Q: The target is a two-component response regulator receiver protein from Leptospira, with this sequence: MNLKDEPNAILCVDDEPIILISLVQELKNKLGREFIFETAQDATEALEVIDDLVSKGTKVVLIVSDWLMPITNGDEFLIQVHKKYPEIPSILVTGHIEEGIFKKVQQEAGTCMIIPKPWNSEELLKVVRKFCYDTK

The starting minibinder is: SERDYLKERLRRAQDHLEMAQEAKAEYARARDEMSPEEIAEFFRERAPLSMMYKEAAKAGHAKQKEVLSYIVRLLQERIDELKREIAELKRLLQ

Predicted starting complex, target first:
Amino acid sequence: MNLKDEPNAILCVDDEPIILISLVQELKNKLGREFIFETAQDATEALEVIDDLVSKGTKVVLIVSDWLMPITNGDEFLIQVHKKYPEIPSILVTGHIEEGIFKKVQQEAGTCMIIPKPWNSEELLKVVRKFCYDTK
Amino acid sequence: SERDYLKERLRRAQDHLEMAQEAKAEYARARDEMSPEEIAEFFRERAPLSMMYKEAAKAGHAKQKEVLSYIVRLLQERIDELKREIAELKRLLQ
């Protein structure tokens, strides 16, 4: 589908399929048809998806990534994304919170918010809306 | 190229399908084969991952089985969606 008028994209990244399904359903229910929702199950796939969307001219307005993933954790992944696409904001979702990781992400991943797992639905949606509408 | 892009989408969808099928089998085995005590532990181990698991970990056995059935249904819906996507991608690559 070659659509310059295609909705902006939100990318969700988590290696657990049911978490991805749940996150995407929650966001679709609250944000409706305004965005396309892409998914990836690891950092390598996520970068490929971002590259593909950008090459098609689709704007990626937000990345929501789990922290603990095989091979490349979400903090390192988001730092890589920031180096290549510094304009894309992110949310790092983690059930494991360490002070050093917070500082590294805040310093090196650009505009990134950290949200604990399991997330509060209203808190997550507030942050998502801020990035998806205020950065236009 | 557009053909290379479609090939990568096909590969990703096939990988996602395999992982969803494996996950469905895992949750179906938990629902159908685990004891009440094993199911309770299954949810306790997963409670940090989502509110659904956290709430299920606190619930009784009947509710826990309902949650497992719900998860299996969600995974089946994803499997069906992926199969449709794979079929369309294969058609476009003919």

A: All the structures and binding outcomes discussed here are computed predictions rather than measurements.

Q: How does binding shift, if at all, with Y5R?

A: It is predicted to shift downward. Tyr5, in the binder's first helix, rests against the target's Asp52 and Lys56 and hydrogen-bonds to that lysine. The arginine variant cannot be placed reliably, but losing the ring and bringing a positive charge near Lys56 may both hurt. The starting design remains the current lead.

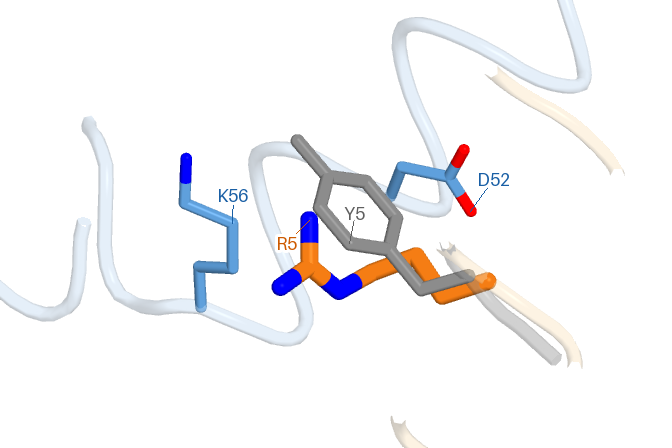
Y5R is overlaid on the earlier pose, with the old side chain gray, the new one orange, and target Asp52 and Lys56 blue. These views use one predicted model apiece and draw its polar contacts as dashes; the description keeps to bonds found in a majority of the models.

Q: Is R12M deleterious to binding?

A: Yes, severely so in the prediction. Arg12, also in the binder's first helix, lies against target Val49 and forms a salt bridge with Asp52. Methionine offers a long nonpolar chain but no charge, so the missing bridge is a likely cause, though the variant's bound arrangement is uncertain.

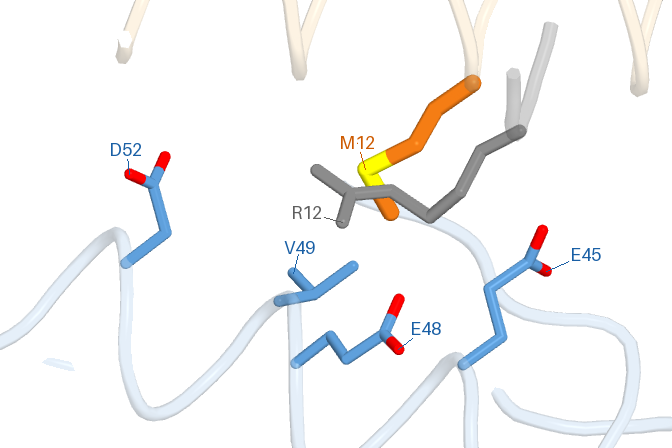
R12M is shown with target Glu45, Glu48, Val49 and Asp52.

Q: Does R12H weaken binding?

A: Yes, predicted binding falls sharply, and no dependable pose emerges. Histidine is shorter than arginine and mostly uncharged, so it probably cannot replace the bridge to the target's Asp52.

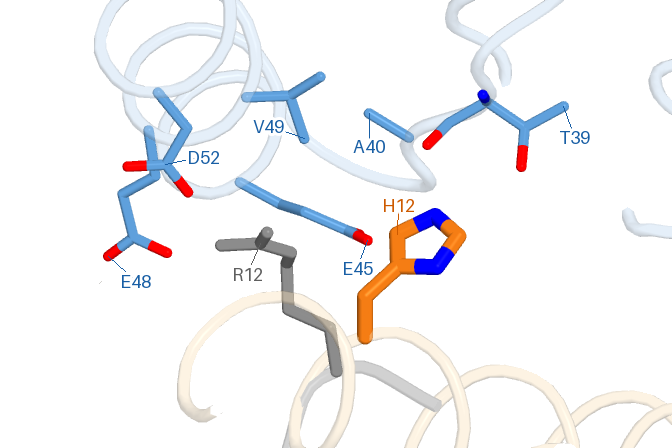
R12H is overlaid on the earlier pose beside target Thr39, Ala40, Glu45, Glu48, Val49 and Asp52.

Q: Which way, if any, does binding move with L49S?

A: It is expected to move downward. The binder's Leu49, in the second helix, only grazes target Ile19 and Lys117. Small, polar serine might remove some nonpolar cover, but such light contacts and an unresolved new pose leave the reason unclear.

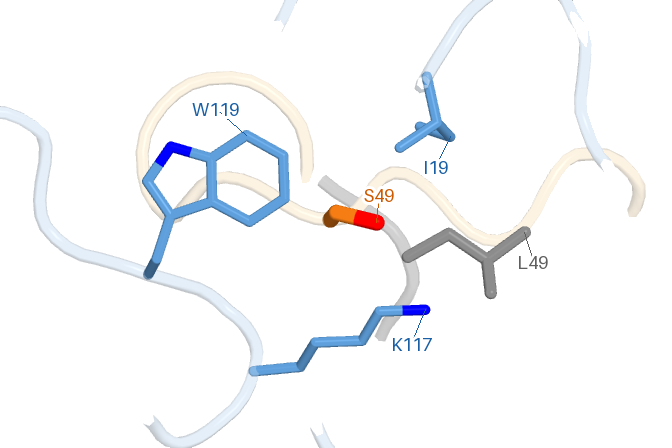
L49S is shown with target Ile19, Lys117 and Trp119.

Q: Is K54R harmful to binding?

A: Yes, modelled binding is weaker. Lys54, in the binder's third helix, has no consistent target contact in this design, and the variant has no trustworthy placement. The charge is preserved, and the contacts do not explain the loss.

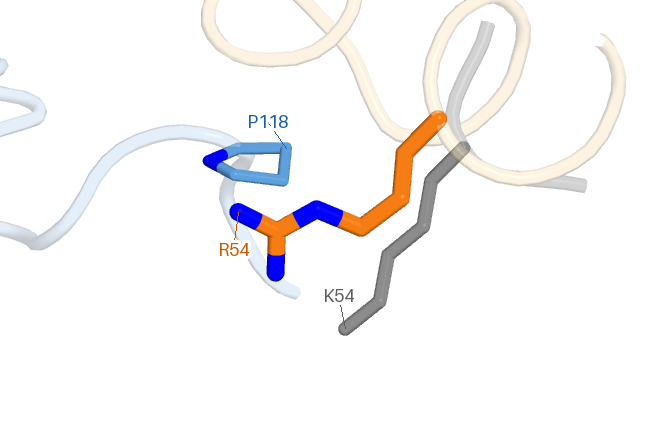
K54R appears beside target Pro118.

Q: Does I71V reduce binding?

A: Yes, it is predicted to. Ile71, in the binder's fourth helix, nestles against the target's Ile18. Valine is one carbon smaller and may fill that hydrophobic contact less well, although the new pose is too uncertain to confirm this.

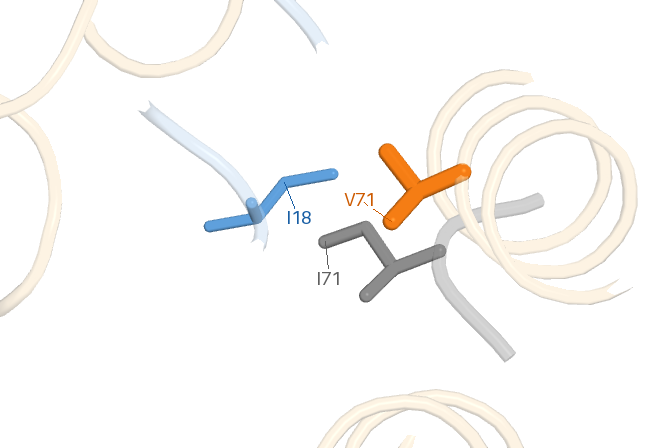
I71V appears beside target Ile18.

Q: Can you tell me whether binding shifts with R12Q?

A: Computed binding shifts far downward, again without a reliable pose. Glutamine can hydrogen-bond but cannot form Arg12's salt bridge to target Asp52. Since methionine and histidine also fare badly, this binder position seems to need arginine's combination of reach and positive charge.

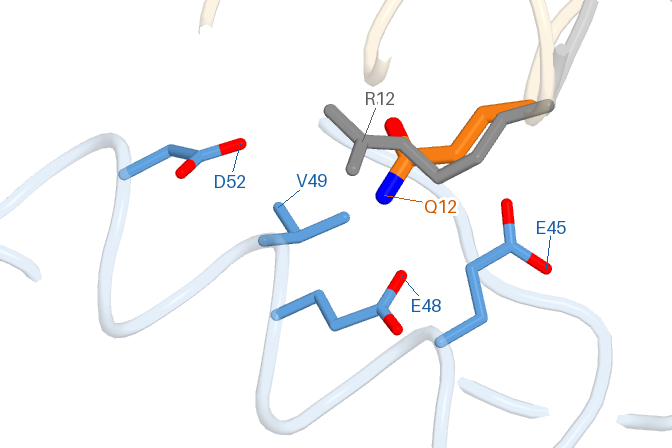
R12Q is overlaid on the earlier pose near target Glu45, Glu48, Val49 and Asp52.

Q: Is M51E detrimental to binding?

A: No, it is predicted to be about neutral. Met51, in the binder's third helix, sits against target Pro118, whereas glutamate hardly reaches it. That packing therefore seems to contribute little. The starting design is still the current lead.

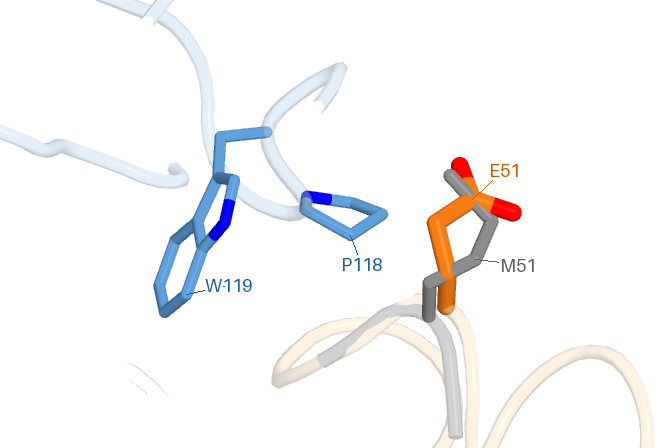
M51E is shown with target Pro118 and Trp119.

Q: Does Y53H weaken binding?

A: No, it greatly strengthens predicted binding. Tyr53, in the binder's third helix, presses against target Ile18, while the smaller histidine only brushes Ile18 and Ile19. The gains appear along the binder's first helix: Glu2 forms a salt bridge with target Lys56, Ala23 meets target Pro17, and Tyr27 trades its hydrogen bond to target Glu16 for packing against Ile18.

One reading is that the bulky tyrosine keeps the first helix from settling onto the target, so giving up a local contact improves the wider fit. This variant becomes the current lead.

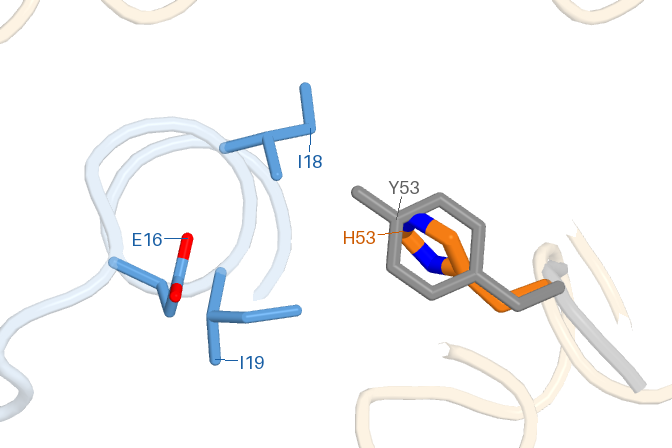
Y53H is shown with target Glu16, Ile18 and Ile19.

Q: How does binding respond, if at all, when E8R is added?

A: It shifts upward in the prediction. Glu8, in the binder's first helix, puts a negative charge close to the target's Glu48. Arginine instead lies along Glu48 and makes a salt bridge with target Asp52, plausibly turning repulsion into attraction at this acidic patch. The current lead is now Y53H/E8R.

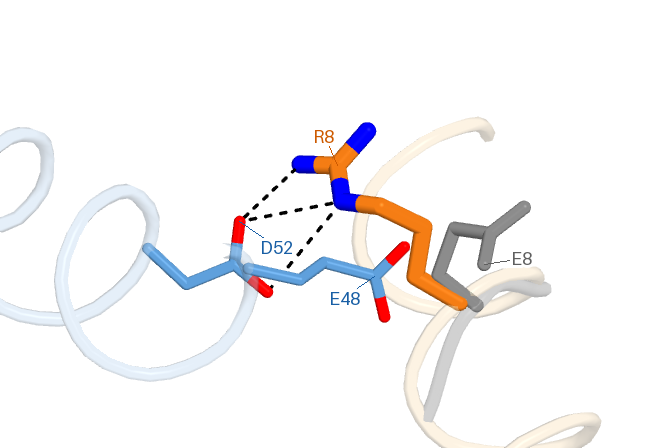
E8R appears with target Glu48 and Asp52.

Q: Is A20F deleterious to binding?

A: Yes, computed binding declines. Ala20, in the binder's first helix, scarcely meets target Pro17, while phenylalanine packs against Pro17 and Ile21. The binder's His16, Met19 and Leu74 gain contacts with target Thr39, Pro17 and Gln25, respectively, but its Ile71 and Leu74 both lose hold of target Ile18. The ring may push the fourth helix off a contact worth more than those gains, and the mutation is not kept.

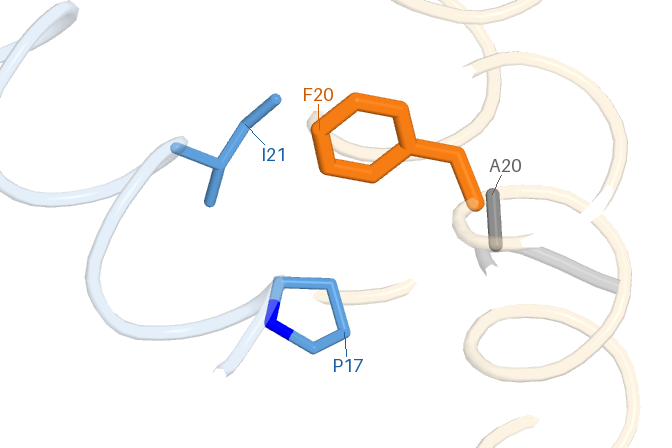
A20F is shown with target Pro17 and Ile21.

Q: Does R8L loosen binding?

A: Yes, the predicted loss is large. The binder's Arg8 lies against target Glu48 and bridges to Asp52, whereas leucine keeps only a faint contact with Glu48. Losing the bridge probably matters, but the drop exceeds the gain from E8R, so a shorter, nonpolar side chain may also be a poor match for these charged surroundings.

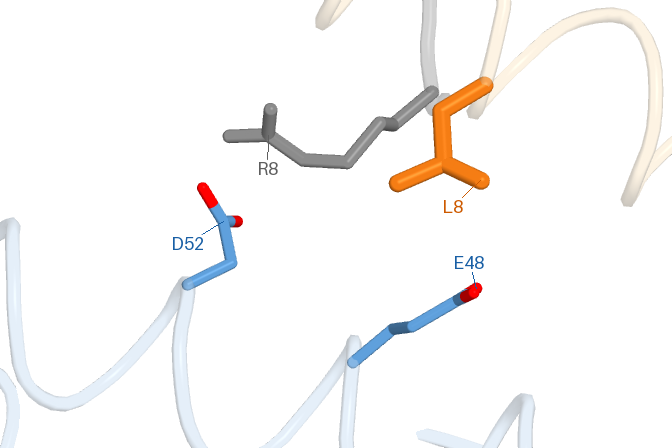
R8L appears with target Glu48 and Asp52.

Q: What shift in binding, if any, comes with M19Y?

A: Essentially none is predicted. Met19, in the binder's first helix, leans on target Gln41, and tyrosine does the same. The binder's His16 gains a hydrogen bond to Gln41 without evident benefit, so the current lead keeps methionine.

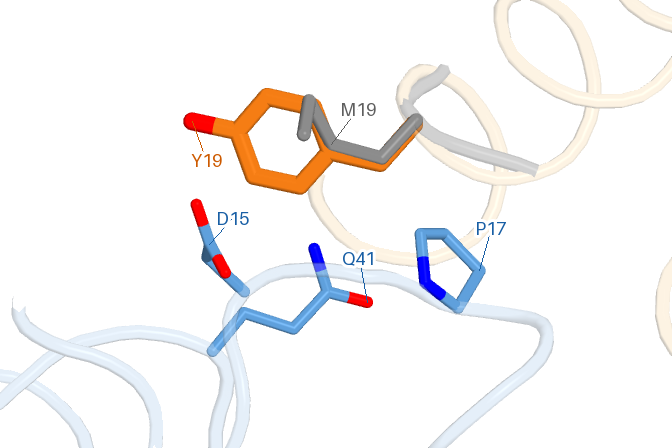
M19Y is shown with target Asp15, Pro17 and Gln41.

Q: Is L49Y damaging to binding?

A: No, it is modelled as roughly neutral. In the current lead, the binder's Leu49 fits against target Glu16 and Ile19. Tyrosine retains both contacts and hydrogen-bonds to Glu16, while binder His53 gains packing with target Ile18. The new bond may do little more than replace bonds to water. Leucine stays.

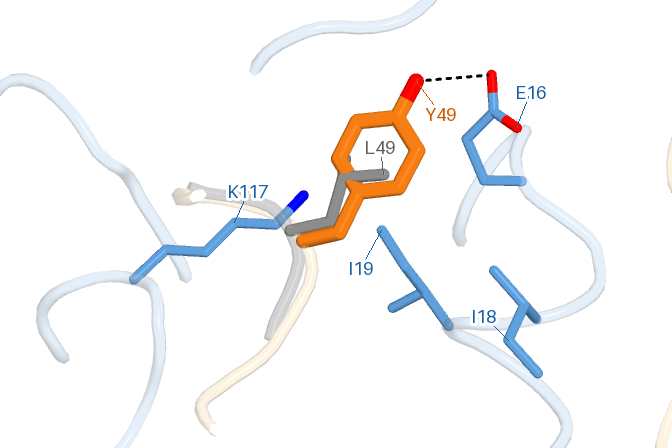
L49Y is shown with target Glu16, Ile18, Ile19 and Lys117.

Q: Does L75Y weaken binding?

A: Yes, predicted binding drops steeply. Leu75, in the binder's fourth helix, only skims target Pro17, Ile18 and Ile21. Tyrosine presses into them and hydrogen-bonds to the Ile18 backbone, and binder Glu81 gains a salt bridge with target Lys28.

However, the binder's Ala23, Tyr27 and Lys54 lose their packing against target Pro17, Ile18 and Pro118, respectively. As with A20F, a large ring seems to improve its own contacts while prying others apart.

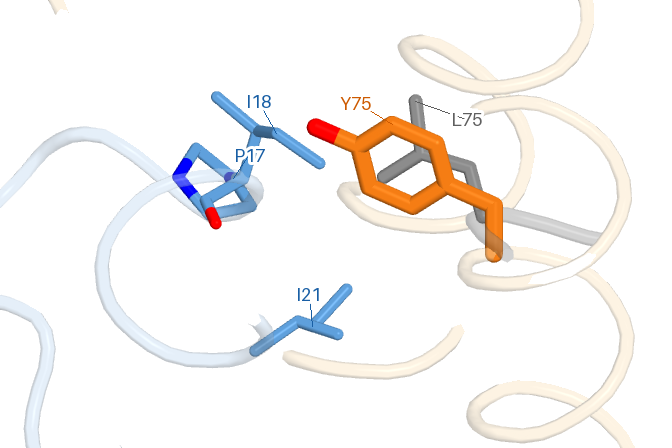
L75Y appears with target Pro17, Ile18 and Ile21.

Q: Does binding shift either way with L74I?

A: It shows no clear shift in the prediction. Leu74, in the binder's fourth helix, contacts target Ile18 and Ile21, and isoleucine keeps only Ile18. This suggests that its contact with Ile21 is dispensable. The current lead is unchanged.

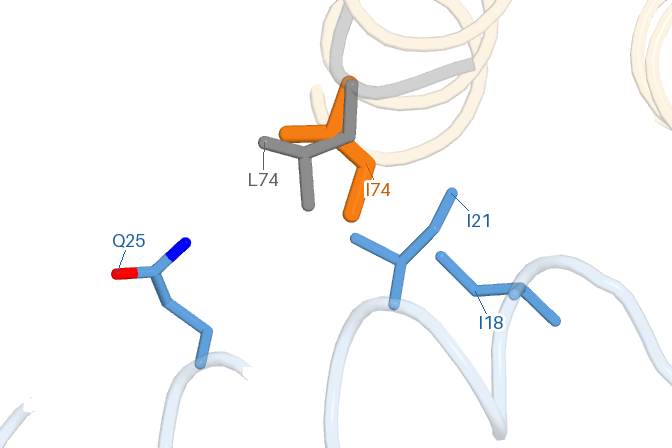
L74I is shown with target Ile18, Ile21 and Gln25.

Q: Is P48N deleterious to binding?

A: No, it is expected to be neutral. Pro48, in the binder's second helix, makes only glancing contact with target Lys117 and Pro118, as does asparagine. Neither appears to contribute much, and proline is retained.

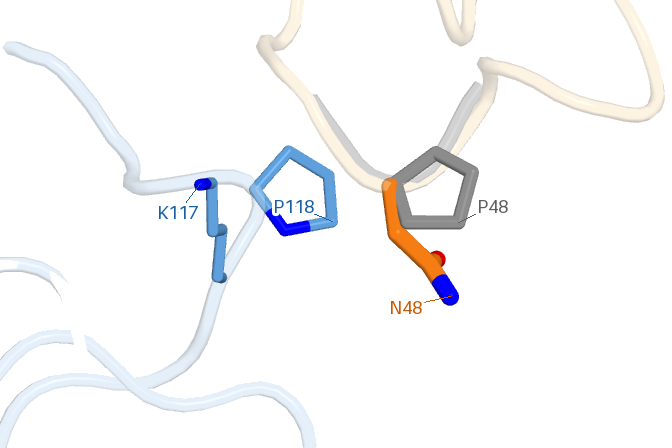
P48N appears with target Lys117 and Pro118.

Q: Does M19N reduce binding?

A: No, computed binding looks unaffected, and the mutation is not carried forward. Asparagine rests against target Gln41 just as methionine and tyrosine do, so this binder position seems tolerant of both size and polarity.

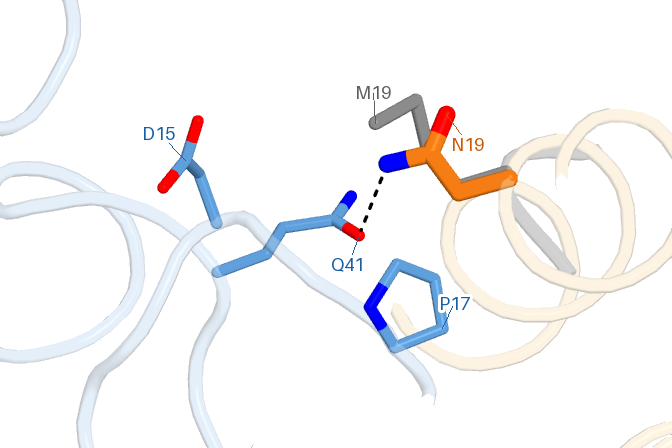
M19N is shown with target Asp15, Pro17 and Gln41.

Q: Which design ranks best overall?

A: Y53H/E8R does, with far better predicted binding than the start and a confidently modelled interface. Its sequence is: SERDYLKRRLRRAQDHLEMAQEAKAEYARARDEMSPEEIAEFFRERAPLSMMHKEAAKAGHAKQKEVLSYIVRLLQERIDELKREIAELKRLLQ

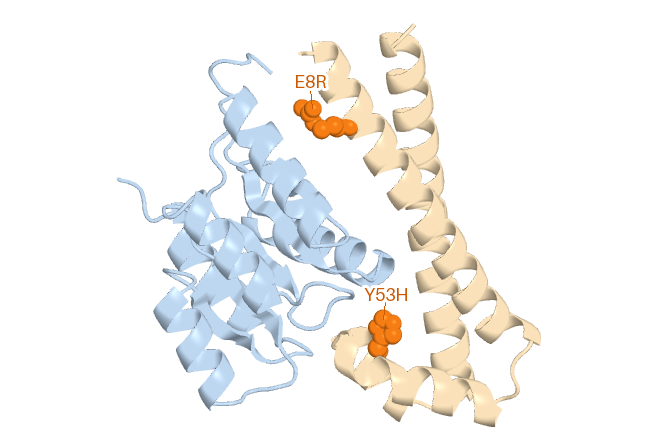
The whole final complex is shown with the target pale blue, the binder pale orange, and the side chains changed by Y53H/E8R as orange spheres.

Q: What does this target want from a binder?

A: The predictions favor long, positively charged side chains facing the target's acidic Glu48 and Asp52. The binder's Arg8, Arg11 and Arg12 supply them, and every alternative tried at positions 8 and 12 ranks lower. Around them, binder Tyr5 covers target Asp52 and Lys56, binder Glu2 pairs with Lys56, and binder His16 hydrogen-bonds to target Glu45.

They also favor closely fitted nonpolar packing over the target's Pro17, Ile18, Ile19 and Ile21, provided by the binder's Ala23, Tyr27, Leu49, Ile71 and Leu74, with Arg78 alongside. Binder position 71 prefers isoleucine to valine, and position 49 accepts leucine or tyrosine but does worse with serine. Lys54, which meets target Pro118 in the final design, outranks arginine in the starting one, while binder positions 19, 48 and 51 tolerate the changes tried.

The main thing the predictions discourage, besides losing the arginines, is excess bulk around that hydrophobic patch. They favor histidine over tyrosine at binder position 53, alanine over phenylalanine at 20, and leucine over tyrosine at 75, apparently because the smaller residues let the rest of the binder sit against the target.